Client: How does a binder cover exposed tryptophans and leucines while also satisfying the charged and polar side chains around them? That is the problem at my site on a bacterial virulence factor domain-containing protein.

The target is: MAVYQVLYWRDIPAQVRVFGGSSGGRRPLSRPMPDWFQQEIDRVAMRDGLTGTDAYLDEWQWSGKQEWPGEEEEVEAVAEAVLKQLEDGYDRG

My starting nanobody is: DVQLVESGGGLVQPGGSLRLSCAASGRTDSIIIMGWFRQAPGKEREFIGAIVVDIGRTYYAVSEKGRFTISRDNSKNTLYLQMNSLRPEDTAVYYCAALTSEPGGPEEVNEKYWGQGTLVTVSS

Structure prediction before any mutation:
């Protein structure tokens, strides 16, 4: 049973971290979202005038901890699955 | 708590370069992002850029692209700002900031910490 969290800037995912399976792993594995998510954060921040203020920093937030329902235990495999799920579910507009 | 101490400020000639450091101590494992800001006399504080600690991705204010580079030494918990091609309008107090998140609970709580600042003066 793997547990993960997603780092968001507003509603845009930026990074996933995955904790070890049944042991709860003390060192989570971190993986970034694909680069175009960073580009999307930059685009929205520029559009909304946040890049000249500390409000940009305030929008970063870890999600609550979530359980991965699939096979599990392999933190790298879970991280890739979560990344793909987040990317596939994101509306590129 | 997290403590941030900036260093490396000083007097530099126009066109010169300067490297600022920000040493983080305390509960540094809770830091999610670190960033640089500056404030010139009589002006509002201005965001320069930030780095996501775990993965090293950087985000810059559009106005600062190309002259300033943010990096971090994870082993020393130290954030850097490399400033090149400095101009008199870069004269300001430079501040380091960190955003922390408390892990393990059902609700993450963010807290923001600031250093005391380091003065950069660009003058011939």
């Amino acid at each position: 049973m793997a547990v993960y969290q997603v780092l968001y800037w507003r509603d845009i995912p930026a990074q996933v971290r995955v904790f070890g399976g049944s042991s709860g792993g003390r060192r989570p594995l971190s993986r970034p979202m694909p680069d175009w998510f960073q580009q999307e954060i930059d685009r929205v921040a520029m559009r909304d005038g946040l890049t000249g203020t500390d409000a940009y920093l305030d929008e970063w937030q870890w999600s609550g901890k979530q359980e991965w329902p699939g096979e599990e235990e392999e933190v790298e495999a879970v991280a890739e699955a979560v990344l793909k799920q987040l990317e596939d579910g994101y509306d590129r507009g | 708590d997290v403590q941030l101490v900036e260093s490396g400020g000083g007097l530099v000639q126009p066109g010169g370069s300067l490297r600022l450091s920000c040493a983080a101590s305390g509960r540094t494992d809770s830091i999610i992002i670190m960033g640089w800001f500056r404030q010139a006399p009589g002006k509002e504080r201005e965001f320069i850029g930030a780095i996501v600690v775990d993965i090293g991705r950087t985000y810059y204010a559009v106005s600062e692209k190309g002259r300033f580079t943010i990096s971090r030494d994870n082993s020393k918990n130290t954030l850097y700002l490399q400033m090149n091609s400095l101009r008199p309008e870069d004269t300001a107090v430079y501040y380091c900031a960190a955003l922390t998140s408390e892990p393990g609970g059902p609700e993450e709580v963010n807290e923001k910490y600031w250093g005391q600042g380091t003065l950069v003066t660009v003058s011939s």

Consultant: Numbering each chain sequentially, without an antibody scheme, the nanobody's I32, I33, V52, Y59 and L99 cover a hydrophobic patch formed by target Y56, L57, W60 and W62. Around it, binder R45, R57 and K112 pair with target aspartates. All the structures and outcomes here are computed predictions, with no laboratory measurement behind them.

Client: What happens with V52->L in CDR2 and N110->D in CDR3?

Consultant: Predicted binding is about the same, so the starting design stays. The longer leucine rests on target L7 instead of W60. Binder N110 hydrogen-bonds to target Q61 and the W60 backbone, whereas aspartate, lacking the amide donor, only grazes them. Either those bonds are dispensable or the leucine compensates.

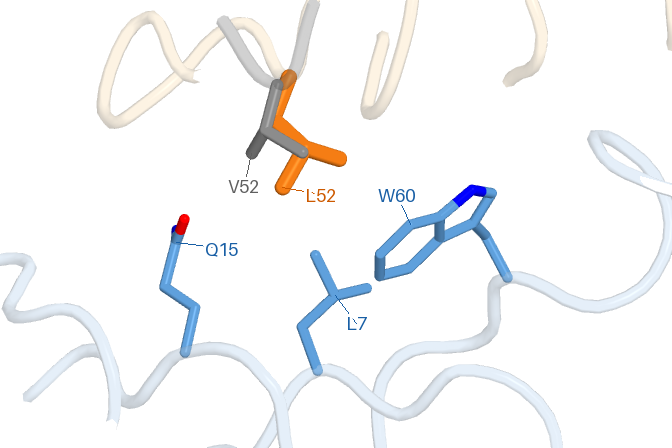
V52->L near target L7, Q15 and W60, with the old side chain gray, the new one orange and target residues blue. In every panel, a dashed line is a polar contact in that particular model; the text follows the consensus of the predictions, so the two can differ.

Client: And Y59->L in CDR2 with S101->V in CDR3?

Consultant: The pair leaves predicted binding essentially unchanged and is not kept. Binder Y59 spans target Q38, I41, Y56 and W60, while leucine reaches only Y56, and binder R57, T58 and N110 lose hydrogen bonds. The new valine settles against target W62, which may offset those losses.

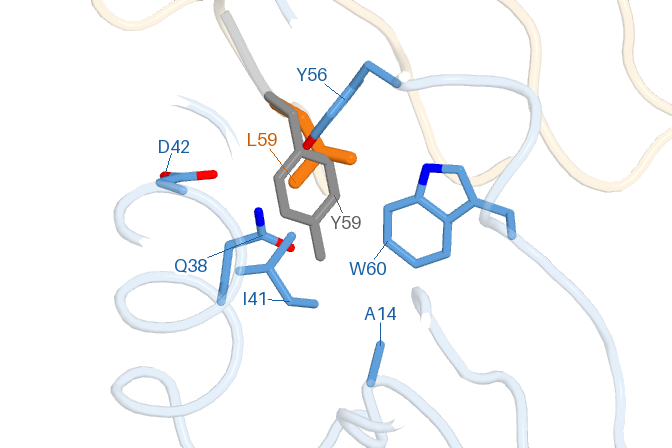
Y59->L beside target Q38, I41, Y56 and W60.

Client: What about I32->M in CDR1 with E108->Y in CDR3?

Consultant: This variant is predicted to boost binding and becomes the best design so far. Flexible methionine extends from target W62 to L7 and W60. Tyrosine preserves glutamate's hydrogen bond to target Q5 and its contact with W62, adding packing on Q5 and a backbone hydrogen bond to Q61. Broader coverage plausibly helps, though neither mutation can be credited alone.

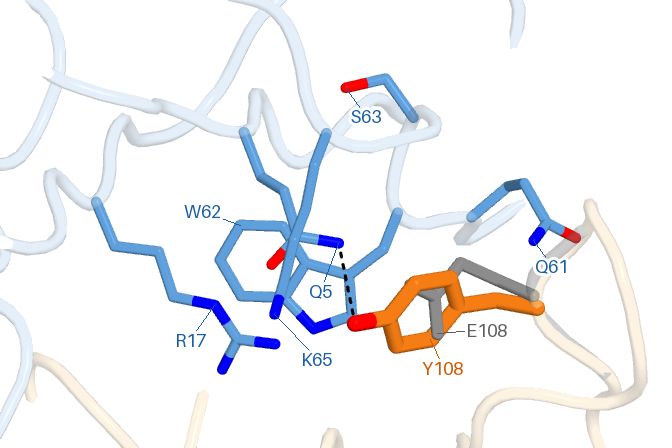
E108->Y among target Q5, R17, Q61 and W62.

Client: Suppose we add M32->R and, at the base of CDR3, A97->F.

Consultant: Together they are predicted to diminish binding sharply, so neither stays. The complex has no reliable pose from which to read new contacts. Arginine may bring charge into methionine's hydrophobic setting, and phenylalanine may be too bulky where alanine just brushes target L57.

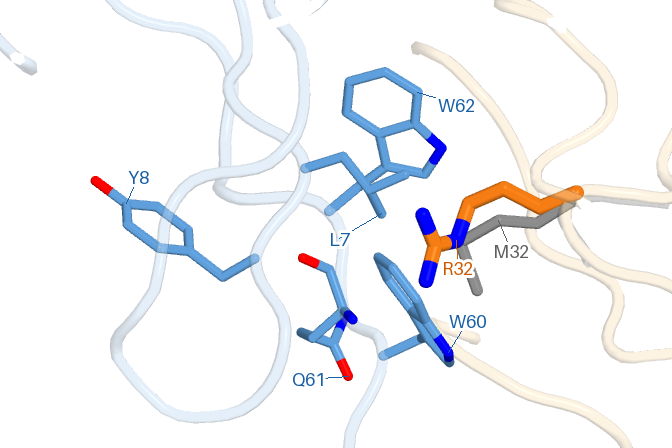
M32->R laid onto the earlier design's pose, near target L7, W60 and W62.

Client: How do Y59->P and the CDR3 mutation L99->D fare?

Consultant: They are predicted to diminish binding greatly and are dropped, again without a trustworthy pose. Proline removes a broadly contacting ring and restricts the backbone, while aspartate puts a charge where leucine lies against target L57. Either could disrupt the hydrophobic center.

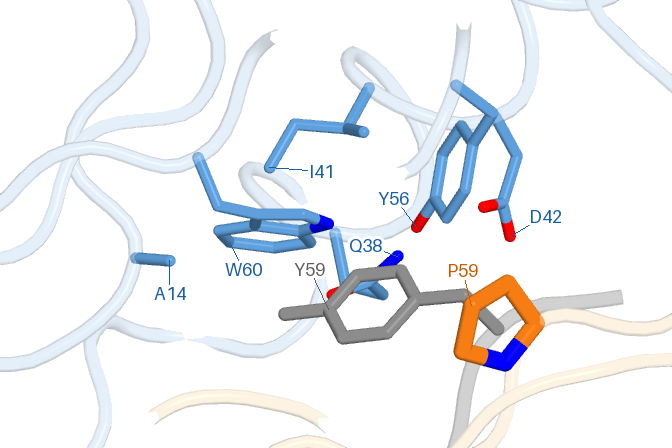
Y59->P with target Q38, I41, Y56 and W60.

Client: What does Y108->L do alone?

Consultant: It is predicted to diminish binding, so tyrosine stays. Leucine touches target S63 and gives up tyrosine's contacts with Q5, Q61 and W62, while binder M32 loses target W60. Hydrophobicity alone seems insufficient where a ring and a hydroxyl can both find partners.

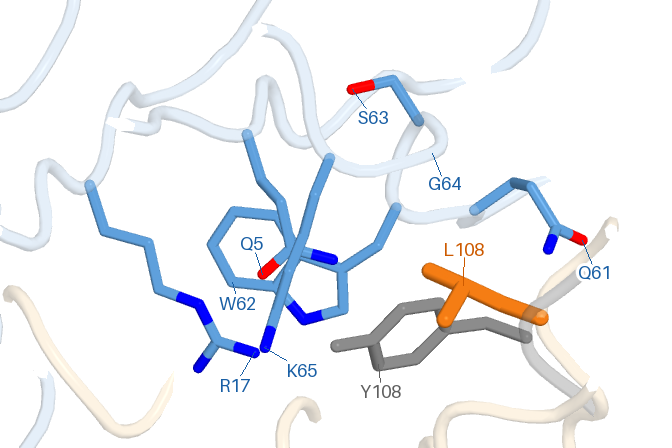
Y108->L near target Q5, Q61, W62 and S63.

Client: And T58->V in CDR2 together with Y108->D?

Consultant: That combination is predicted to diminish binding severely and is set aside. Binder T58's backbone hydrogen bond to target Q38 disappears. The short aspartate loses target Q5 and only skims Q61 and W62, so both CDR2 and CDR3 surrender contacts.

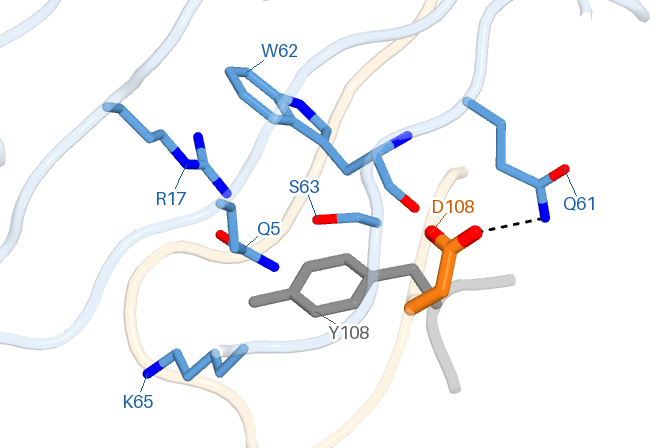
Y108->D, from the paired variant, beside target Q5, Q61 and W62.

Client: What if Y108->D comes by itself?

Consultant: It is predicted to diminish binding, though less than the pair, and is not kept. Here aspartate hydrogen-bonds to target Q5 and forms a salt bridge with R17, which apparently cannot replace the ring's packing. Binder K112 also loses its salt bridge to target D54. The comparison suggests that T58->V adds harm in the pair.

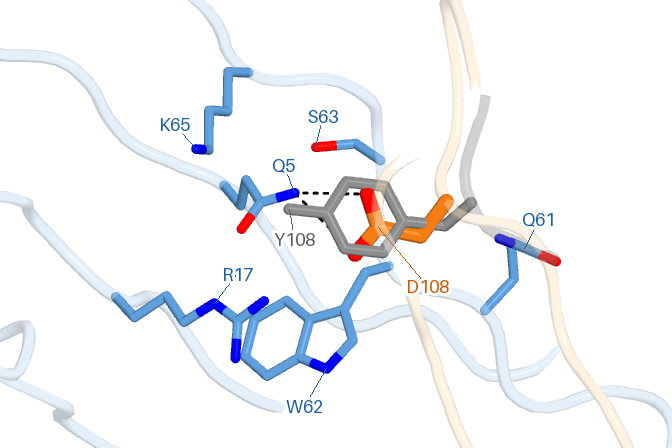
Y108->D alone, beside target Q5, R17, Q61 and W62.

Client: How about the binder's D54->E in CDR2 with P106->D in CDR3?

Consultant: These are predicted to boost binding, and both carry forward. Glutamate keeps the hydrogen bonds to target Q15 and S30 and, being one methylene longer, reaches R17 for a salt bridge. Binder position 106 goes from no stable contact to grazing target G64. The salt bridge is the likelier explanation, but it is not isolated.

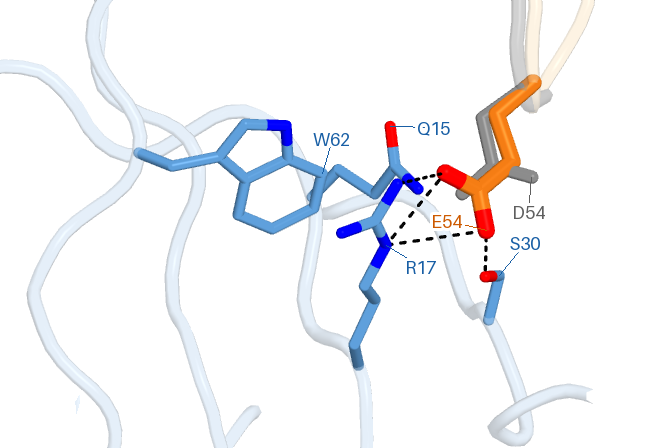
Binder D54->E with target Q15, R17 and S30.

Client: What comes of I33->V in CDR1?

Consultant: Removing that one carbon is predicted to boost binding, and valine joins the best design so far. Both side chains sit against target L57 and W60. Elsewhere, binder V62 gains target T51 and binder L99 gains target D58, while binder R57 loses target P32. The smaller residue may let the surfaces settle differently, since its own contacts don't explain the gain.

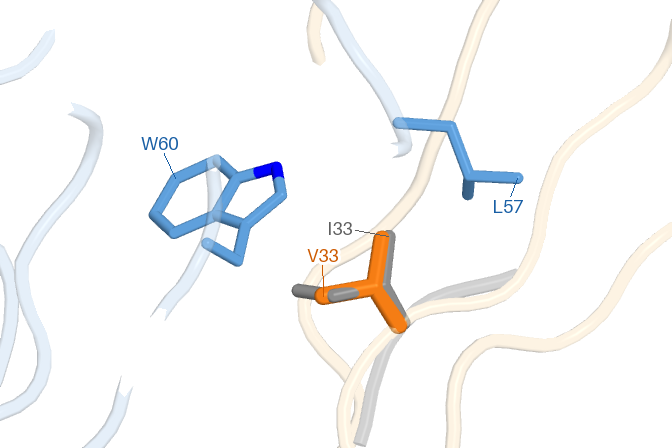
I33->V against target L57 and W60.

Client: And Y108->S?

Consultant: Serine is predicted to diminish binding, so tyrosine remains. It hydrogen-bonds to target Q61 but reaches neither Q5 nor W62. A hydroxyl without the ring's length and surface appears to be a poor substitute.

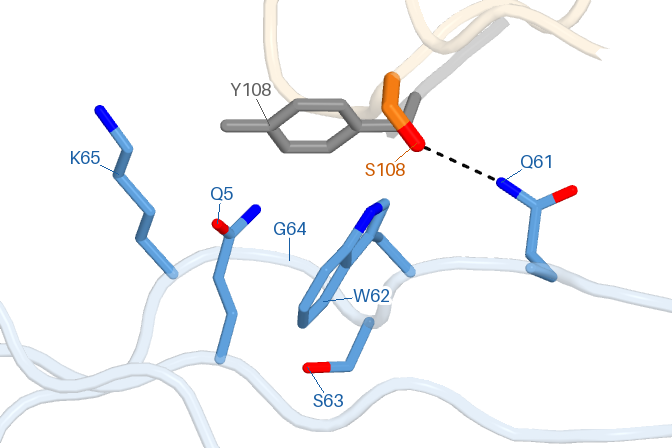
Y108->S near target Q5, Q61 and W62.

Client: What about T58->V with N110->T?

Consultant: This variant is predicted to diminish binding heavily and is discarded. Threonine loses asparagine's hydrogen bonds to target W60 and Q61, hardly touching W60. Valine retains the backbone bond to target Q38 this time, so losing that bond cannot be a general explanation for trouble at binder position 58. The contacts don't account for so large a drop.

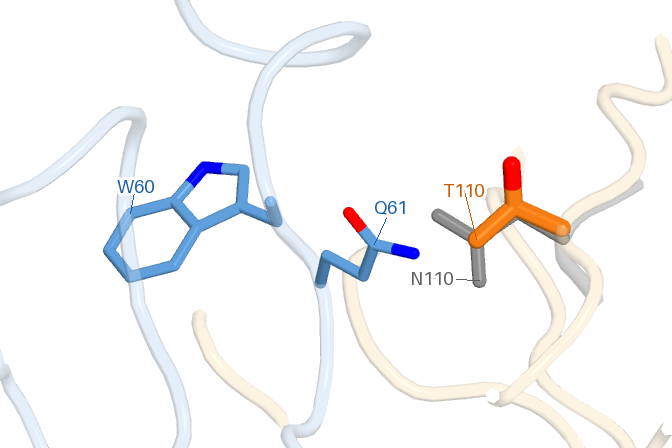
N110->T beside target W60 and Q61.

Client: How does G35->E in CDR1 with S101->R turn out?

Consultant: It is predicted to diminish binding steeply, and neither mutation is kept. Glycine and serine only brush target L57 and W62, respectively. Glutamate now presses on target L57, arginine meets Q61, and the nanobody shifts. Binder V33 loses target W60, and binder R45 loses its salt bridge to target D54. Long, charged side chains probably don't fit the original arrangement.

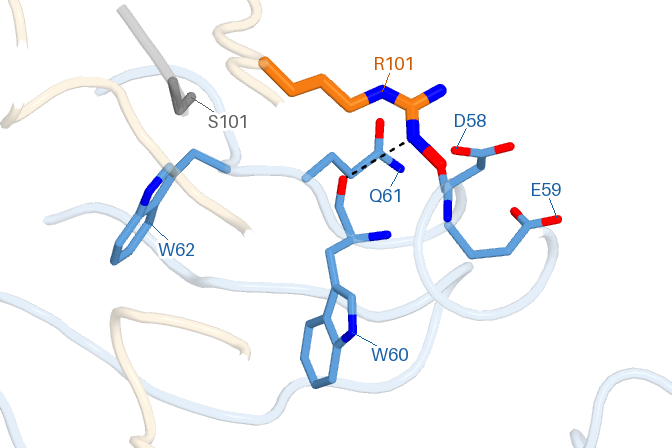
S101->R near target D58, W60, Q61 and W62.

Client: And the CDR3 neighbors V109->E and N110->T?

Consultant: They are predicted to diminish binding, leaving the best design so far as it is. Binder position 109 makes no lasting target contact with either side chain, and threonine again forfeits asparagine's hydrogen bonds. Yet the variant with N110->D loses those without a net penalty, so threonine's branched shape or its companion mutations may matter.

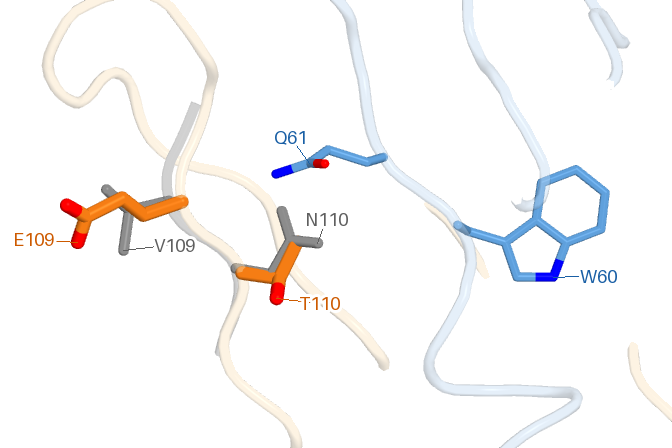
N110->T and V109->E with target W60 and Q61.

Client: What happens with E54->Y and R57->G, both in CDR2?

Consultant: The pair is predicted to diminish binding drastically and is dropped. Neither new residue holds a target contact. Glutamate's links to target Q15, R17 and S30 vanish, as do arginine's salt bridge to target D35, hydrogen bond to the M33 backbone and packing on Q38. Matching the charges on this edge seems important, although the two losses cannot be separated.

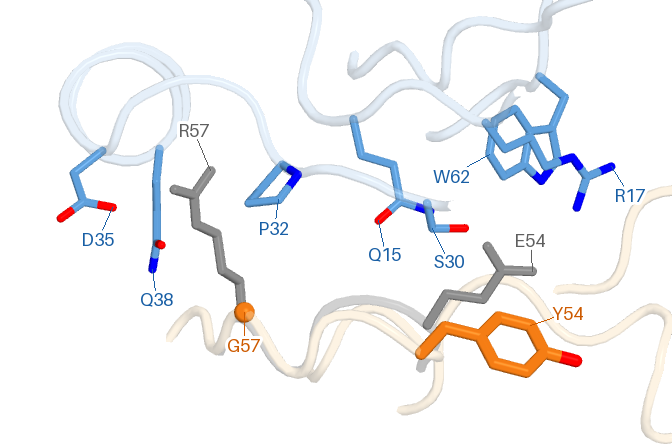
E54->Y and R57->G near target Q15, R17, S30, D35 and Q38.

Client: And E54->D with its neighbor I55->V?

Consultant: Shortening both is predicted to diminish binding, so neither carries forward. Aspartate still hydrogen-bonds to target Q15 and S30 but loses R17. Valine keeps isoleucine's contacts with target Q15 and P32 and adds S30. That supports the inference that glutamate's reach is useful, without proving it.

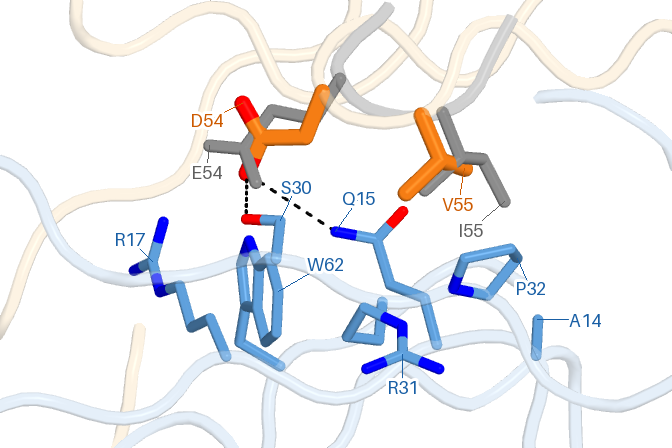
E54->D and I55->V beside target Q15, R17, S30 and P32.

Client: What about M32->I with G104->T in CDR3?

Consultant: This variant is predicted to boost binding and becomes the best design so far. The restored isoleucine keeps target W62 but gives up L7 and W60, and binder N110 loses its bond to target Q61. Binder position 104 has no stable target contact before or after. The contacts don't explain the gain, though replacing glycine might stiffen the loop.

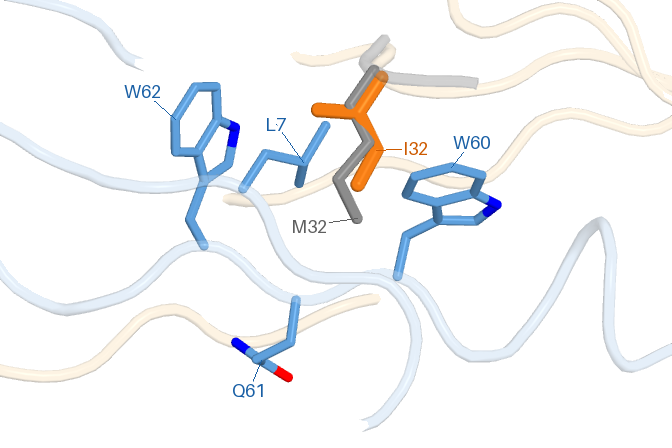
M32->I near target L7, W60, Q61 and W62.

Client: How do I32->V and Y59->I compare?

Consultant: They are predicted to diminish binding by a wide margin and are not adopted. Valine trades target W62 for L7. Isoleucine holds target Q38, Y56 and W60 but misses I41 and D42, and binder T58 loses its backbone bond to target Q38. Reduced coverage of both the helix and the tryptophan may be responsible.

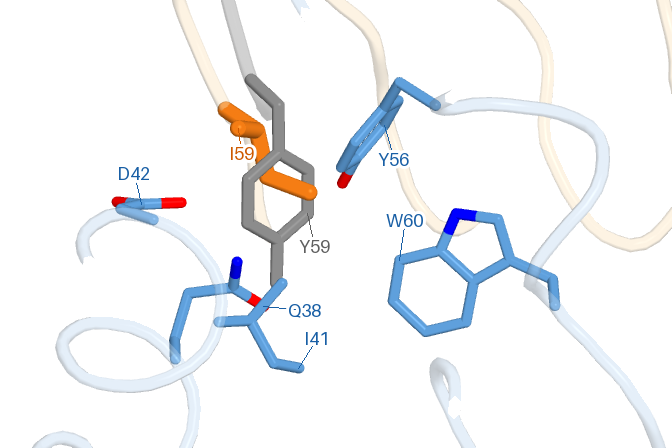
Y59->I among target Q38, I41, D42, Y56 and W60.

Client: And S101->L with Y108->K?

Consultant: These are predicted to diminish binding strongly, so both are left out. Leucine gains packing on target W60 and W62, but lysine engages only Q61, abandoning Q5 and W62. Binder V33 also loses target L57, and binder R45 loses its salt bridge. The added hydrophobic contact apparently cannot make up for those losses.

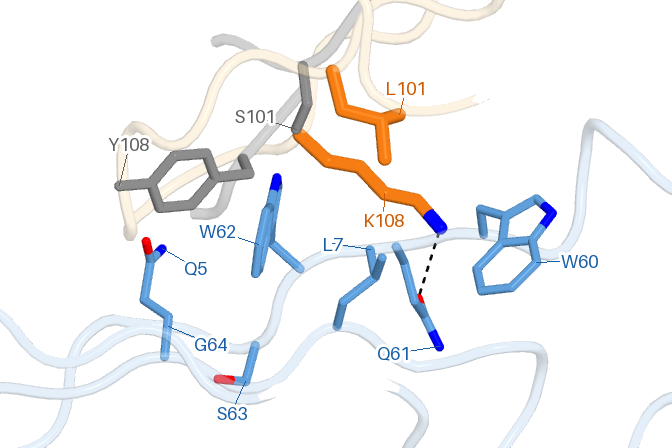
Y108->K and S101->L near target Q5, W60, Q61 and W62.

Client: Which design comes out best overall?

Consultant: It carries I33->V, D54->E, G104->T, P106->D and E108->Y, with position 32 back at isoleucine. Together these are predicted to boost binding greatly over the start, and the modelled interface is confident.

Its sequence is: DVQLVESGGGLVQPGGSLRLSCAASGRTDSIIVMGWFRQAPGKEREFIGAIVVEIGRTYYAVSEKGRFTISRDNSKNTLYLQMNSLRPEDTAVYYCAALTSEPTGDEYVNEKYWGQGTLVTVSS

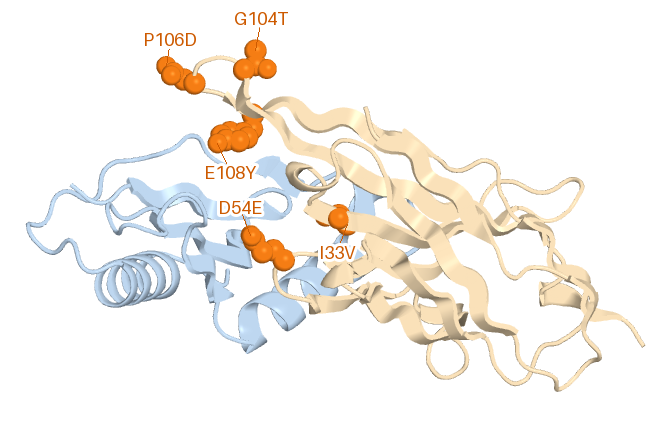
The final complex, with the target pale blue, the binder pale orange and side chains that differ from the start as orange spheres.

Client: So what does this target want from a binder?

Consultant: The predictions favor a hydrophobic center with well-matched charges around it. Binder I32, V33, V52 and L99 supply aliphatic cover for target L57, W60 and W62, while framework F37 and F47 meet target L57 and Y56. The clearest preference is tyrosine at binder position 108, which joins packing to hydrogen bonding across target Q5, Q61 and W62. Tyrosine also suits binder position 59, although leucine is tolerated alongside S101->V.

At the rim, the favored design has a glutamate at binder position 54 long enough to reach target R17. Binder R57 faces target D35, and binder R45 and K112 meet the acidic patch of target D54 and D58.

The predictions argue against leucine, serine or aspartate at binder position 108. Less certainly, because the mutations come in pairs, they favor keeping binder T58 and N110, avoiding proline at 59, and keeping new charges out of binder positions 32, 35, 99 and 101, next to the hydrophobic center.